Student: The target is a type II toxin-antitoxin system RelE/ParE family toxin from Flavobacterium.

Target sequence: MKRKHKFVITATATTDILEAFEYYEFAQSGLGIAFLQSLNLSYQSIDGSPEVYRKVFKNYRQAKLKRYPYVIVYYVKFNEIIVTRVFNTYQNPI

Starting nanobody, numbered sequentially: EVQLQASGGGLVQAGGSLRLSCAASGSEIRILRLAWYRQSPGKERELVAKSLRRRTEEADSVKGRFTISNDAAKNTVDLQMNSLKPEDTAVYYCNALPWSPGSREIDFDNVWGQGTQVTVSS

Here is the predicted structure of the unmutated complex.
Amino acid sequence: MKRKHKFVITATATTDILEAFEYYEFAQSGLGIAFLQSLNLSYQSIDGSPEVYRKVFKNYRQAKLKRYPYVIVYYVKFNEIIVTRVFNTYQNPI
Amino acid sequence: EVQLQASGGGLVQAGGSLRLSCAASGSEIRILRLAWYRQSPGKERELVAKSLRRRTEEADSVKGRFTISNDAAKNTVDLQMNSLKPEDTAVYYCNALPWSPGSREIDFDNVWGQGTQVTVSS
């Protein structure tokens, strides 16, 4: 396996992702799946080099999704990446 | 793994009603969308109704007559079909889109239930 870290998605981040999926999928069938694909590719990028992304508060870092106005907020703990939020940048400007 | 069990089909006269039920079971995998599709002989499978986390939508051809609803207590999604017409005759399929938080998979496959026959006579 090429994966370096265990990803842990918090309940809050899970709700964020579900709300984003619903928004895009209701706007256009298949667009919610495209959002999840972009999210999962961003997870792969973070796993490869988690320390290159900008710290925004304490140990929290953020990574922007490509093609979607969302950010992933996470921190690293041992061999785990803890994703705490996935939220819209229009409501939460970076 | 998500497993789907569809029930409630049968024979009914035009103008009648039926209620289809789809029970979703499986450990720890979330369901992003539950949907009902139907397929008549010689036609392509078509979406009838979908239920996302907090939203539902019925196809235009059945809007006003069919209503999709969730029952969280029973882990089911139901399709109430009223004012049935002979053209509603089809095999009805339940469909789910499963999701696992933290997955890095980029291919997403739907899960299909076994069909249940609905026959509407004149």

Tutor: All structures and outcomes here are computed predictions, untested by experiment.

Student: The binder's Glu105, in CDR3, makes a backbone hydrogen bond with target Asn40. Could you tell me whether Glu105Pro improves affinity?

Tutor: No, predicted affinity drops sharply. Proline rests against target Leu36, but the Asn40 bond goes, as do hydrogen bonds from binder Ser103 and Arg104. Proline lacks a backbone NH and probably distorts this stretch.

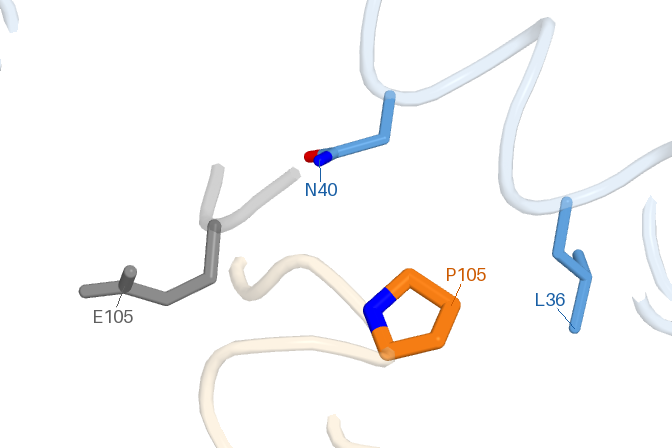
Glu105Pro near Leu36 and Asn40, with the old side chain gray, the new one orange and target residues blue. These views use one predicted model apiece and draw its polar contacts as dashes; some don't hold up in repeat predictions, and the text doesn't count them.

Student: Arg104, in CDR3, lies against target Arg3, Phe7, Tyr43 and Gln44, hydrogen-bonds with His5 and Gln44, and forms a salt bridge with Asp47. Does Arg104Ser weaken or strengthen binding?

Tutor: It greatly weakens predicted binding, leaving no reliable pose. Arginine's reach and charge seem to outweigh any repulsion from Arg3.

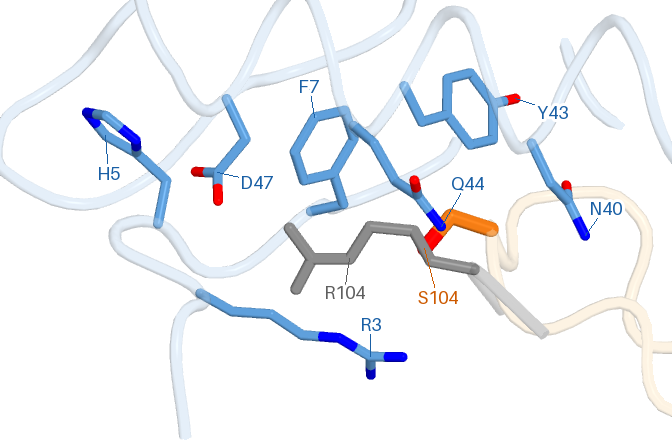
Arg104Ser laid onto the earlier pose, near target Arg3, Phe7, Tyr43 and Asp47.

Student: Ser103, next door, has a backbone hydrogen bond with target Asn40. Does Ser103Gly make the association less stable?

Tutor: Yes, much less stable in the model. Glycine only grazes target Arg3 and Asn40, and binder Arg104 loses Phe7, Tyr43 and its Gln44 bond. Serine may hold the loop in shape.

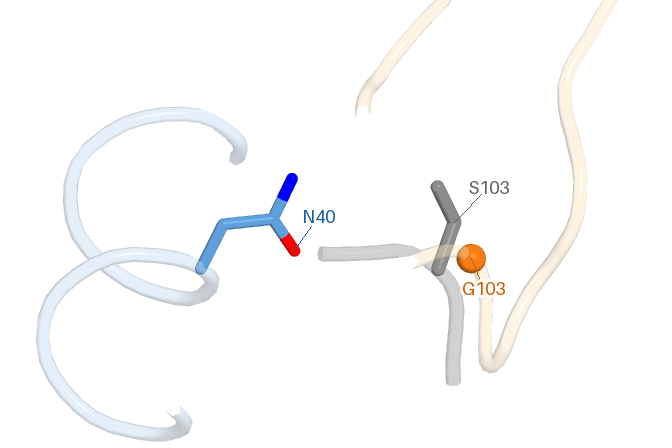
Ser103Gly beside target Asn40.

Student: Leu32, in CDR1, sits against target Phe21. Does Leu32Met make this a weaker binder?

Tutor: Yes, far weaker by prediction, with no dependable pose. Methionine is also hydrophobic, so leucine's compact, branched shape may be what matters.

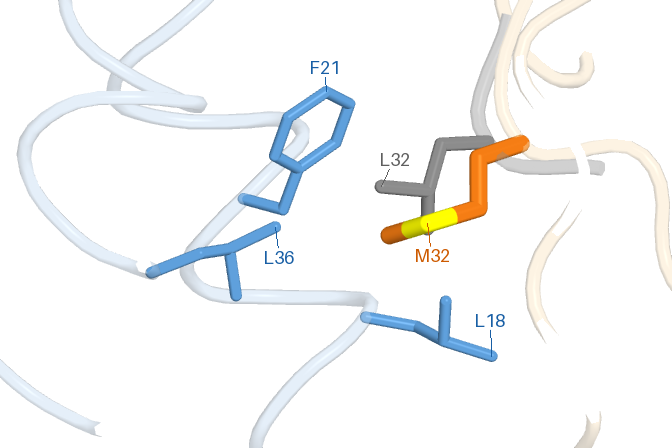
Leu32Met near target Leu18, Phe21 and Leu36.

Student: Glu58, in CDR2, has no consistent target contact. Does Glu58Tyr improve binding?

Tutor: No, predicted binding is worse. Tyrosine makes no lasting contact either. Binder Arg53 gains a salt bridge with target Glu19, while binder Lys50, Ser103 and Arg104 lose hydrogen bonds. The contacts don't reveal why those shift.

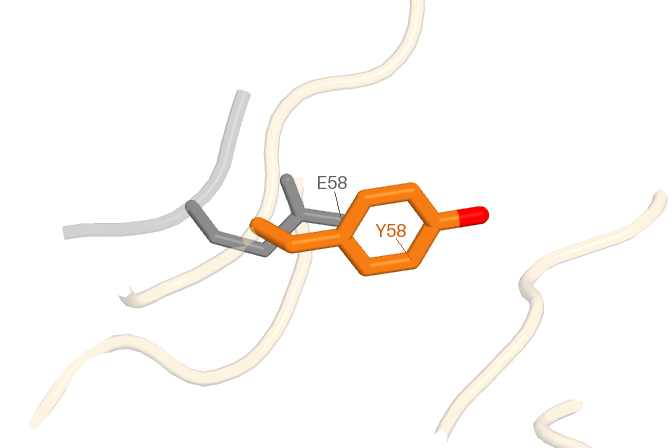
Glu58Tyr, with no target residue close enough to draw.

Student: Phe108, in CDR3, nestles against target Ile33, Leu36 and Gln37. I'd like to know whether Phe108Trp improves affinity.

Tutor: No, computed affinity falls steeply, and the pose becomes uncertain. The larger ring system probably cannot fit against this helix.

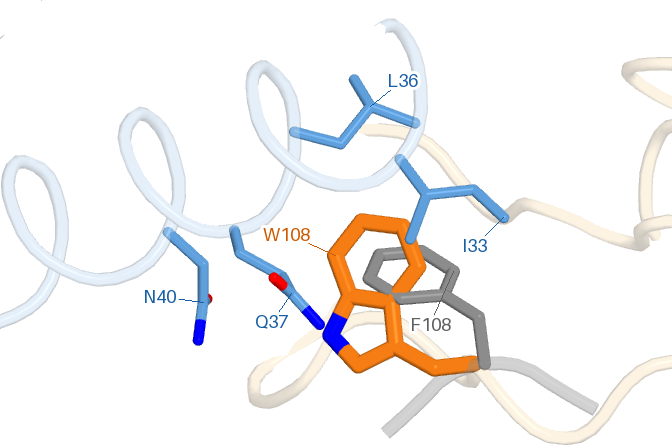
Phe108Trp near target Ile33, Leu36, Gln37 and Asn40.

Student: Trp99, in CDR3, covers target Thr14, Ile17, Leu18 and Leu36. Does Trp99Phe weaken or strengthen binding?

Tutor: It weakens predicted binding. Phenylalanine keeps Thr14 and Ile17 but misses both leucines. Binder Leu32 and Ile106 gain contacts, while Arg54 and Ser103 lose polar ones. The smaller ring seems to underfill this largely hydrophobic patch.

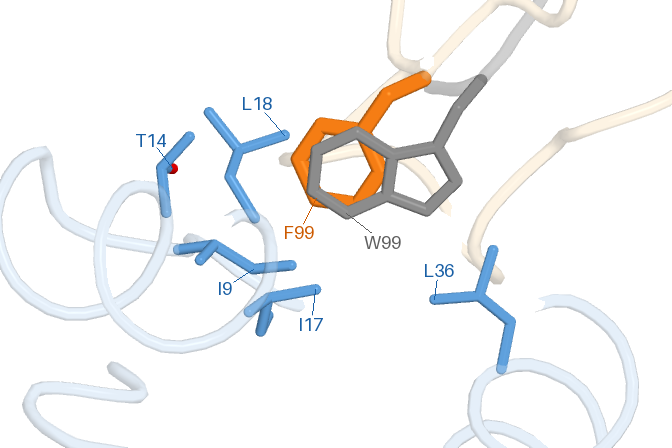
Trp99Phe near target Thr14, Ile17, Leu18 and Leu36.

Student: Asp109, in CDR3, makes no lasting target contact. Does Asp109Pro make the association less stable?

Tutor: No, the modelled association becomes more stable, and this variant becomes the current lead. Proline has no consistent contact either, so the interface doesn't explain the gain. It may stiffen the loop beside binder Phe108.

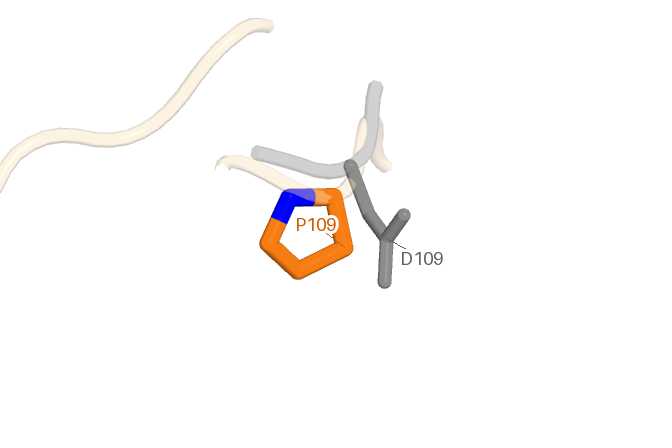
Asp109Pro, with no target residue close enough to draw.

Student: In the current lead, Trp99 touches target Thr14, Ile17 and Leu18. Does Trp99Leu make it a weaker binder?

Tutor: Yes, it is predicted to be much weaker, with no trustworthy pose. Taken with phenylalanine, this suggests the patch needs a broad aromatic surface.

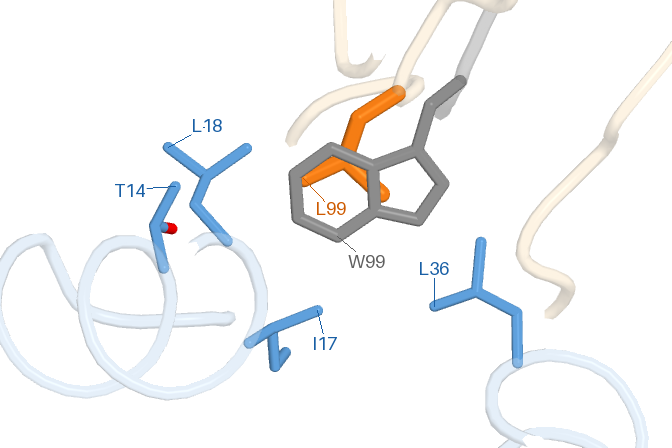
Trp99Leu near target Thr14, Ile17, Leu18 and Leu36.

Student: Arg104 retains its network, including target Phe7, Tyr43 and Asp47. With Pro109 present, does Arg104Ser improve binding?

Tutor: No, predicted binding is far worse. Serine merely brushes target Arg3, Asn40 and Gln44. Binder Gly102 and Ser103 gain backbone bonds with Arg3, but these apparently cannot replace arginine's packing and salt bridge.

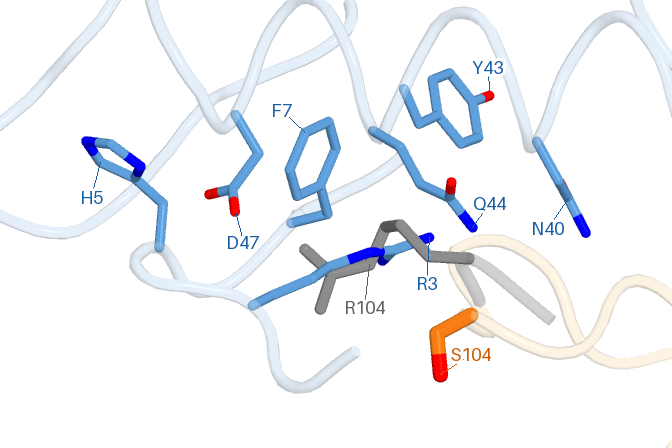
Arg104Ser near target Arg3, Phe7, Tyr43, Gln44 and Asp47.

Student: Lys50, in CDR2, lies against target Phe26 and hydrogen-bonds with Ser29 and the Glu25 backbone. Can you say whether Lys50Asn improves affinity?

Tutor: No, predicted affinity drops. Asparagine holds no steady contact, binder Leu52 loses target Phe21, and binder Glu57 loses Phe26. It is probably too short to reach.

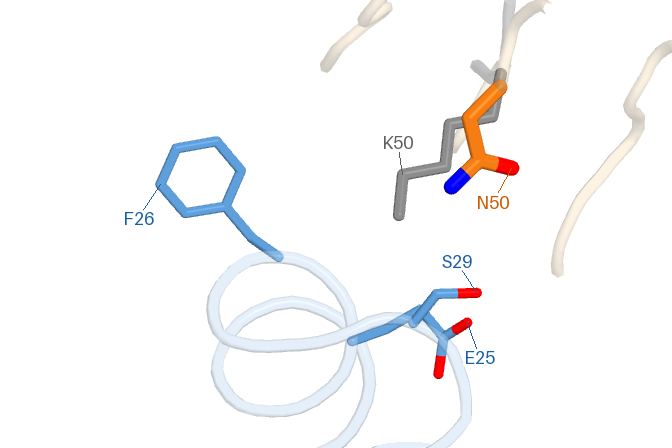
Lys50Asn near target Glu25, Phe26 and Ser29.

Student: Gly102, in CDR3, only skims target Phe7, Ile9 and Tyr43. Does Gly102Asn weaken or strengthen binding?

Tutor: It weakens binding in the model. Asparagine hydrogen-bonds to the Ile9 backbone, and binder Arg33 and Trp99 gain packing, but Arg104 stops packing against target Gln44. The loop may need glycine's flexibility more than an extra bond.

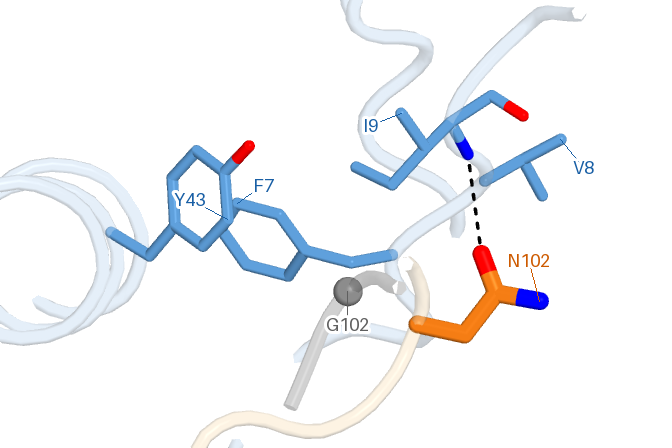
Gly102Asn near target Phe7, Val8, Ile9 and Tyr43.

Student: Pro101, in CDR3, rests on target Ile9. Does Pro101Ile make the association less stable?

Tutor: Yes, the predicted association is far less stable. Isoleucine meets target Thr14 instead. Proline's ring likely sets the turn while fitting against Ile9.

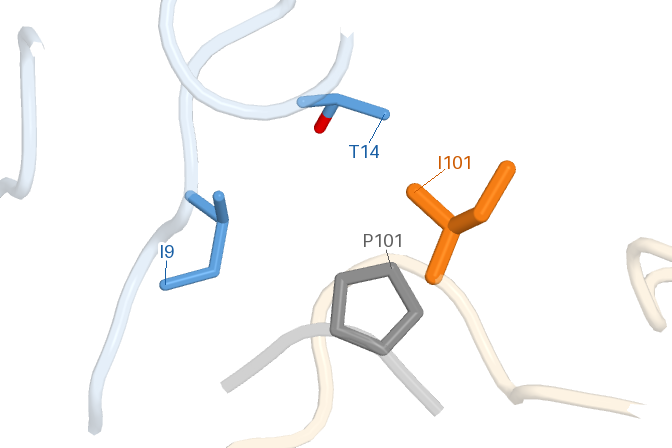
Pro101Ile near target Ile9 and Thr14.

Student: Leu97, in CDR3, touches target Phe21 and Ile33. Does Leu97Asn make this a weaker binder?

Tutor: Yes, it is expected to be much weaker. Asparagine keeps only Ile33, while binder Lys50 loses target Ser29 and binder Arg104 leaves Arg3. A polar amide probably suits this oily surface poorly.

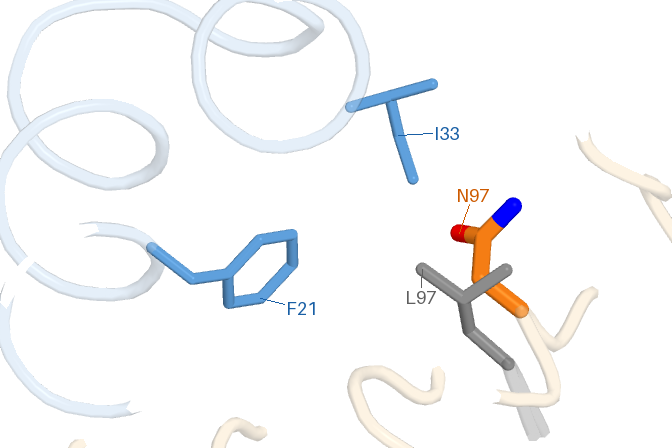
Leu97Asn near target Phe21 and Ile33.

Student: Back at Lys50, which reaches target Glu25, Phe26 and Ser29, does Lys50Ile improve binding?

Tutor: No, it makes predicted binding worse. Isoleucine makes no persistent contact, and binder Leu52 again loses target Phe21. Both replacements lack lysine's length and charged tip, which may explain their similar results.

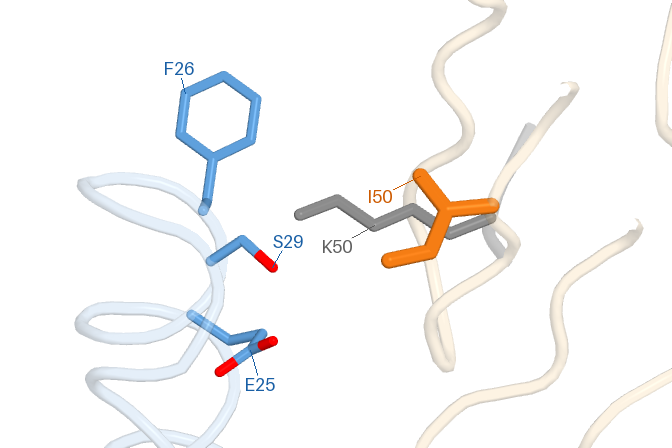
Lys50Ile near target Glu25, Phe26 and Ser29.

Student: Ser103 still bonds through its backbone with target Asn40. Would you tell me whether Ser103Ala improves affinity?

Tutor: No, modelled affinity drops a long way. Alanine hardly meets target Arg3 and Asn40. Binder Arg104 loses His5, Phe7 and Tyr43, bonding to the target's Met1 backbone instead. Since glycine also disturbs Arg104, serine's hydroxyl may help position the loop.

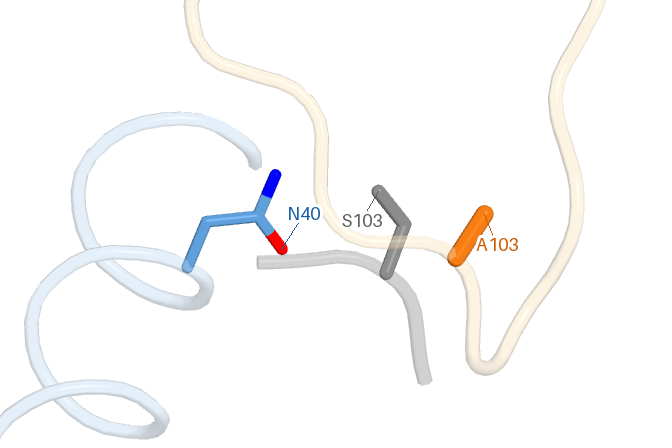
Ser103Ala beside target Asn40.

Student: Arg53, in CDR2, only lightly touches target Thr15, Leu18, Glu19 and Glu22 in the current lead. Does Arg53Tyr weaken or strengthen binding?

Tutor: It strengthens predicted binding, and this becomes the current lead. Tyrosine settles against Thr15, Leu18 and Glu19 and makes a backbone hydrogen bond with Glu22, although binder Lys50 loses its bond to target Ser29. A flat ring probably covers this helix face better than a flexible arginine.

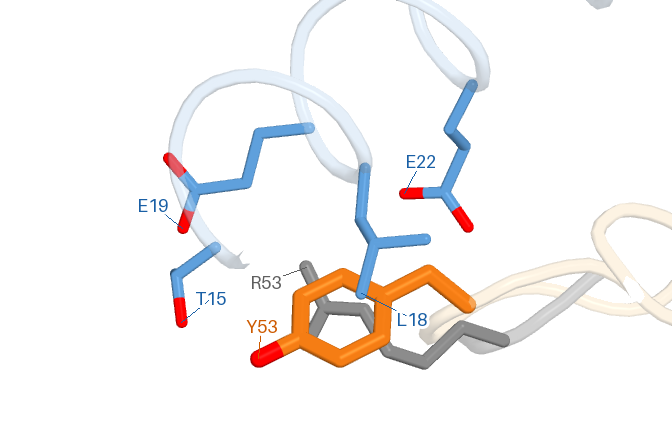
Arg53Tyr near target Thr15, Leu18, Glu19 and Glu22.

Student: Which design is best overall?

Tutor: The one carrying Arg53Tyr + Asp109Pro. It is predicted to bind far better than the starting nanobody, with a confidently modelled interface.

Final sequence: EVQLQASGGGLVQAGGSLRLSCAASGSEIRILRLAWYRQSPGKERELVAKSLYRRTEEADSVKGRFTISNDAAKNTVDLQMNSLKPEDTAVYYCNALPWSPGSREIDFPNVWGQGTQVTVSS

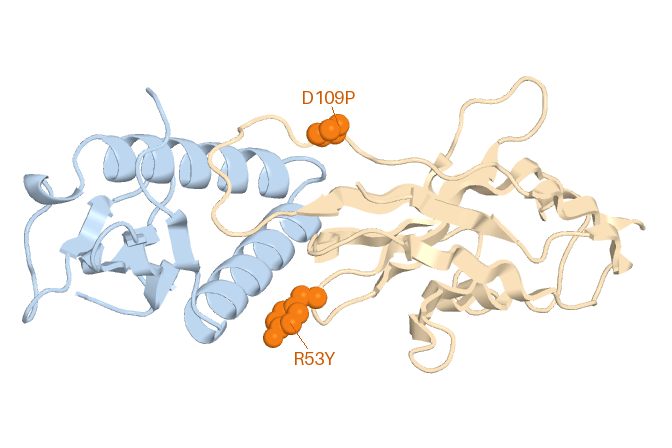
The final complex, with the target pale blue, the binder pale orange and the substituted side chains as orange spheres.

Student: What does this target want from a binder?

Tutor: The predictions favor closely fitted hydrophobic side chains on its helices. Binder Leu32 and Leu97 meet target Phe21, Trp99 covers Thr14, Ile17 and Leu18, and Phe108 fits against Ile33 and Leu36. An aromatic ring at binder position 53 adds coverage around Leu18.

They also favor long, positive side chains at binder Arg104, spanning target Phe7, Tyr43 and Asp47, and at Lys50, beside target Phe26. Binder Arg33 and Arg54 pair with target Glu25 and Glu19, though neither is varied here.

Loop shape appears to matter as well: keep binder Pro101, Gly102, Ser103 and the backbone bond from position 105 to target Asn40, along with Pro109. Avoid proline at 105, smaller side chains at 99 or 104, a bulkier ring at 108 and a polar amide at 97. Even mild substitutions, such as Leu32Met or Ser103Ala, carry a large predicted cost.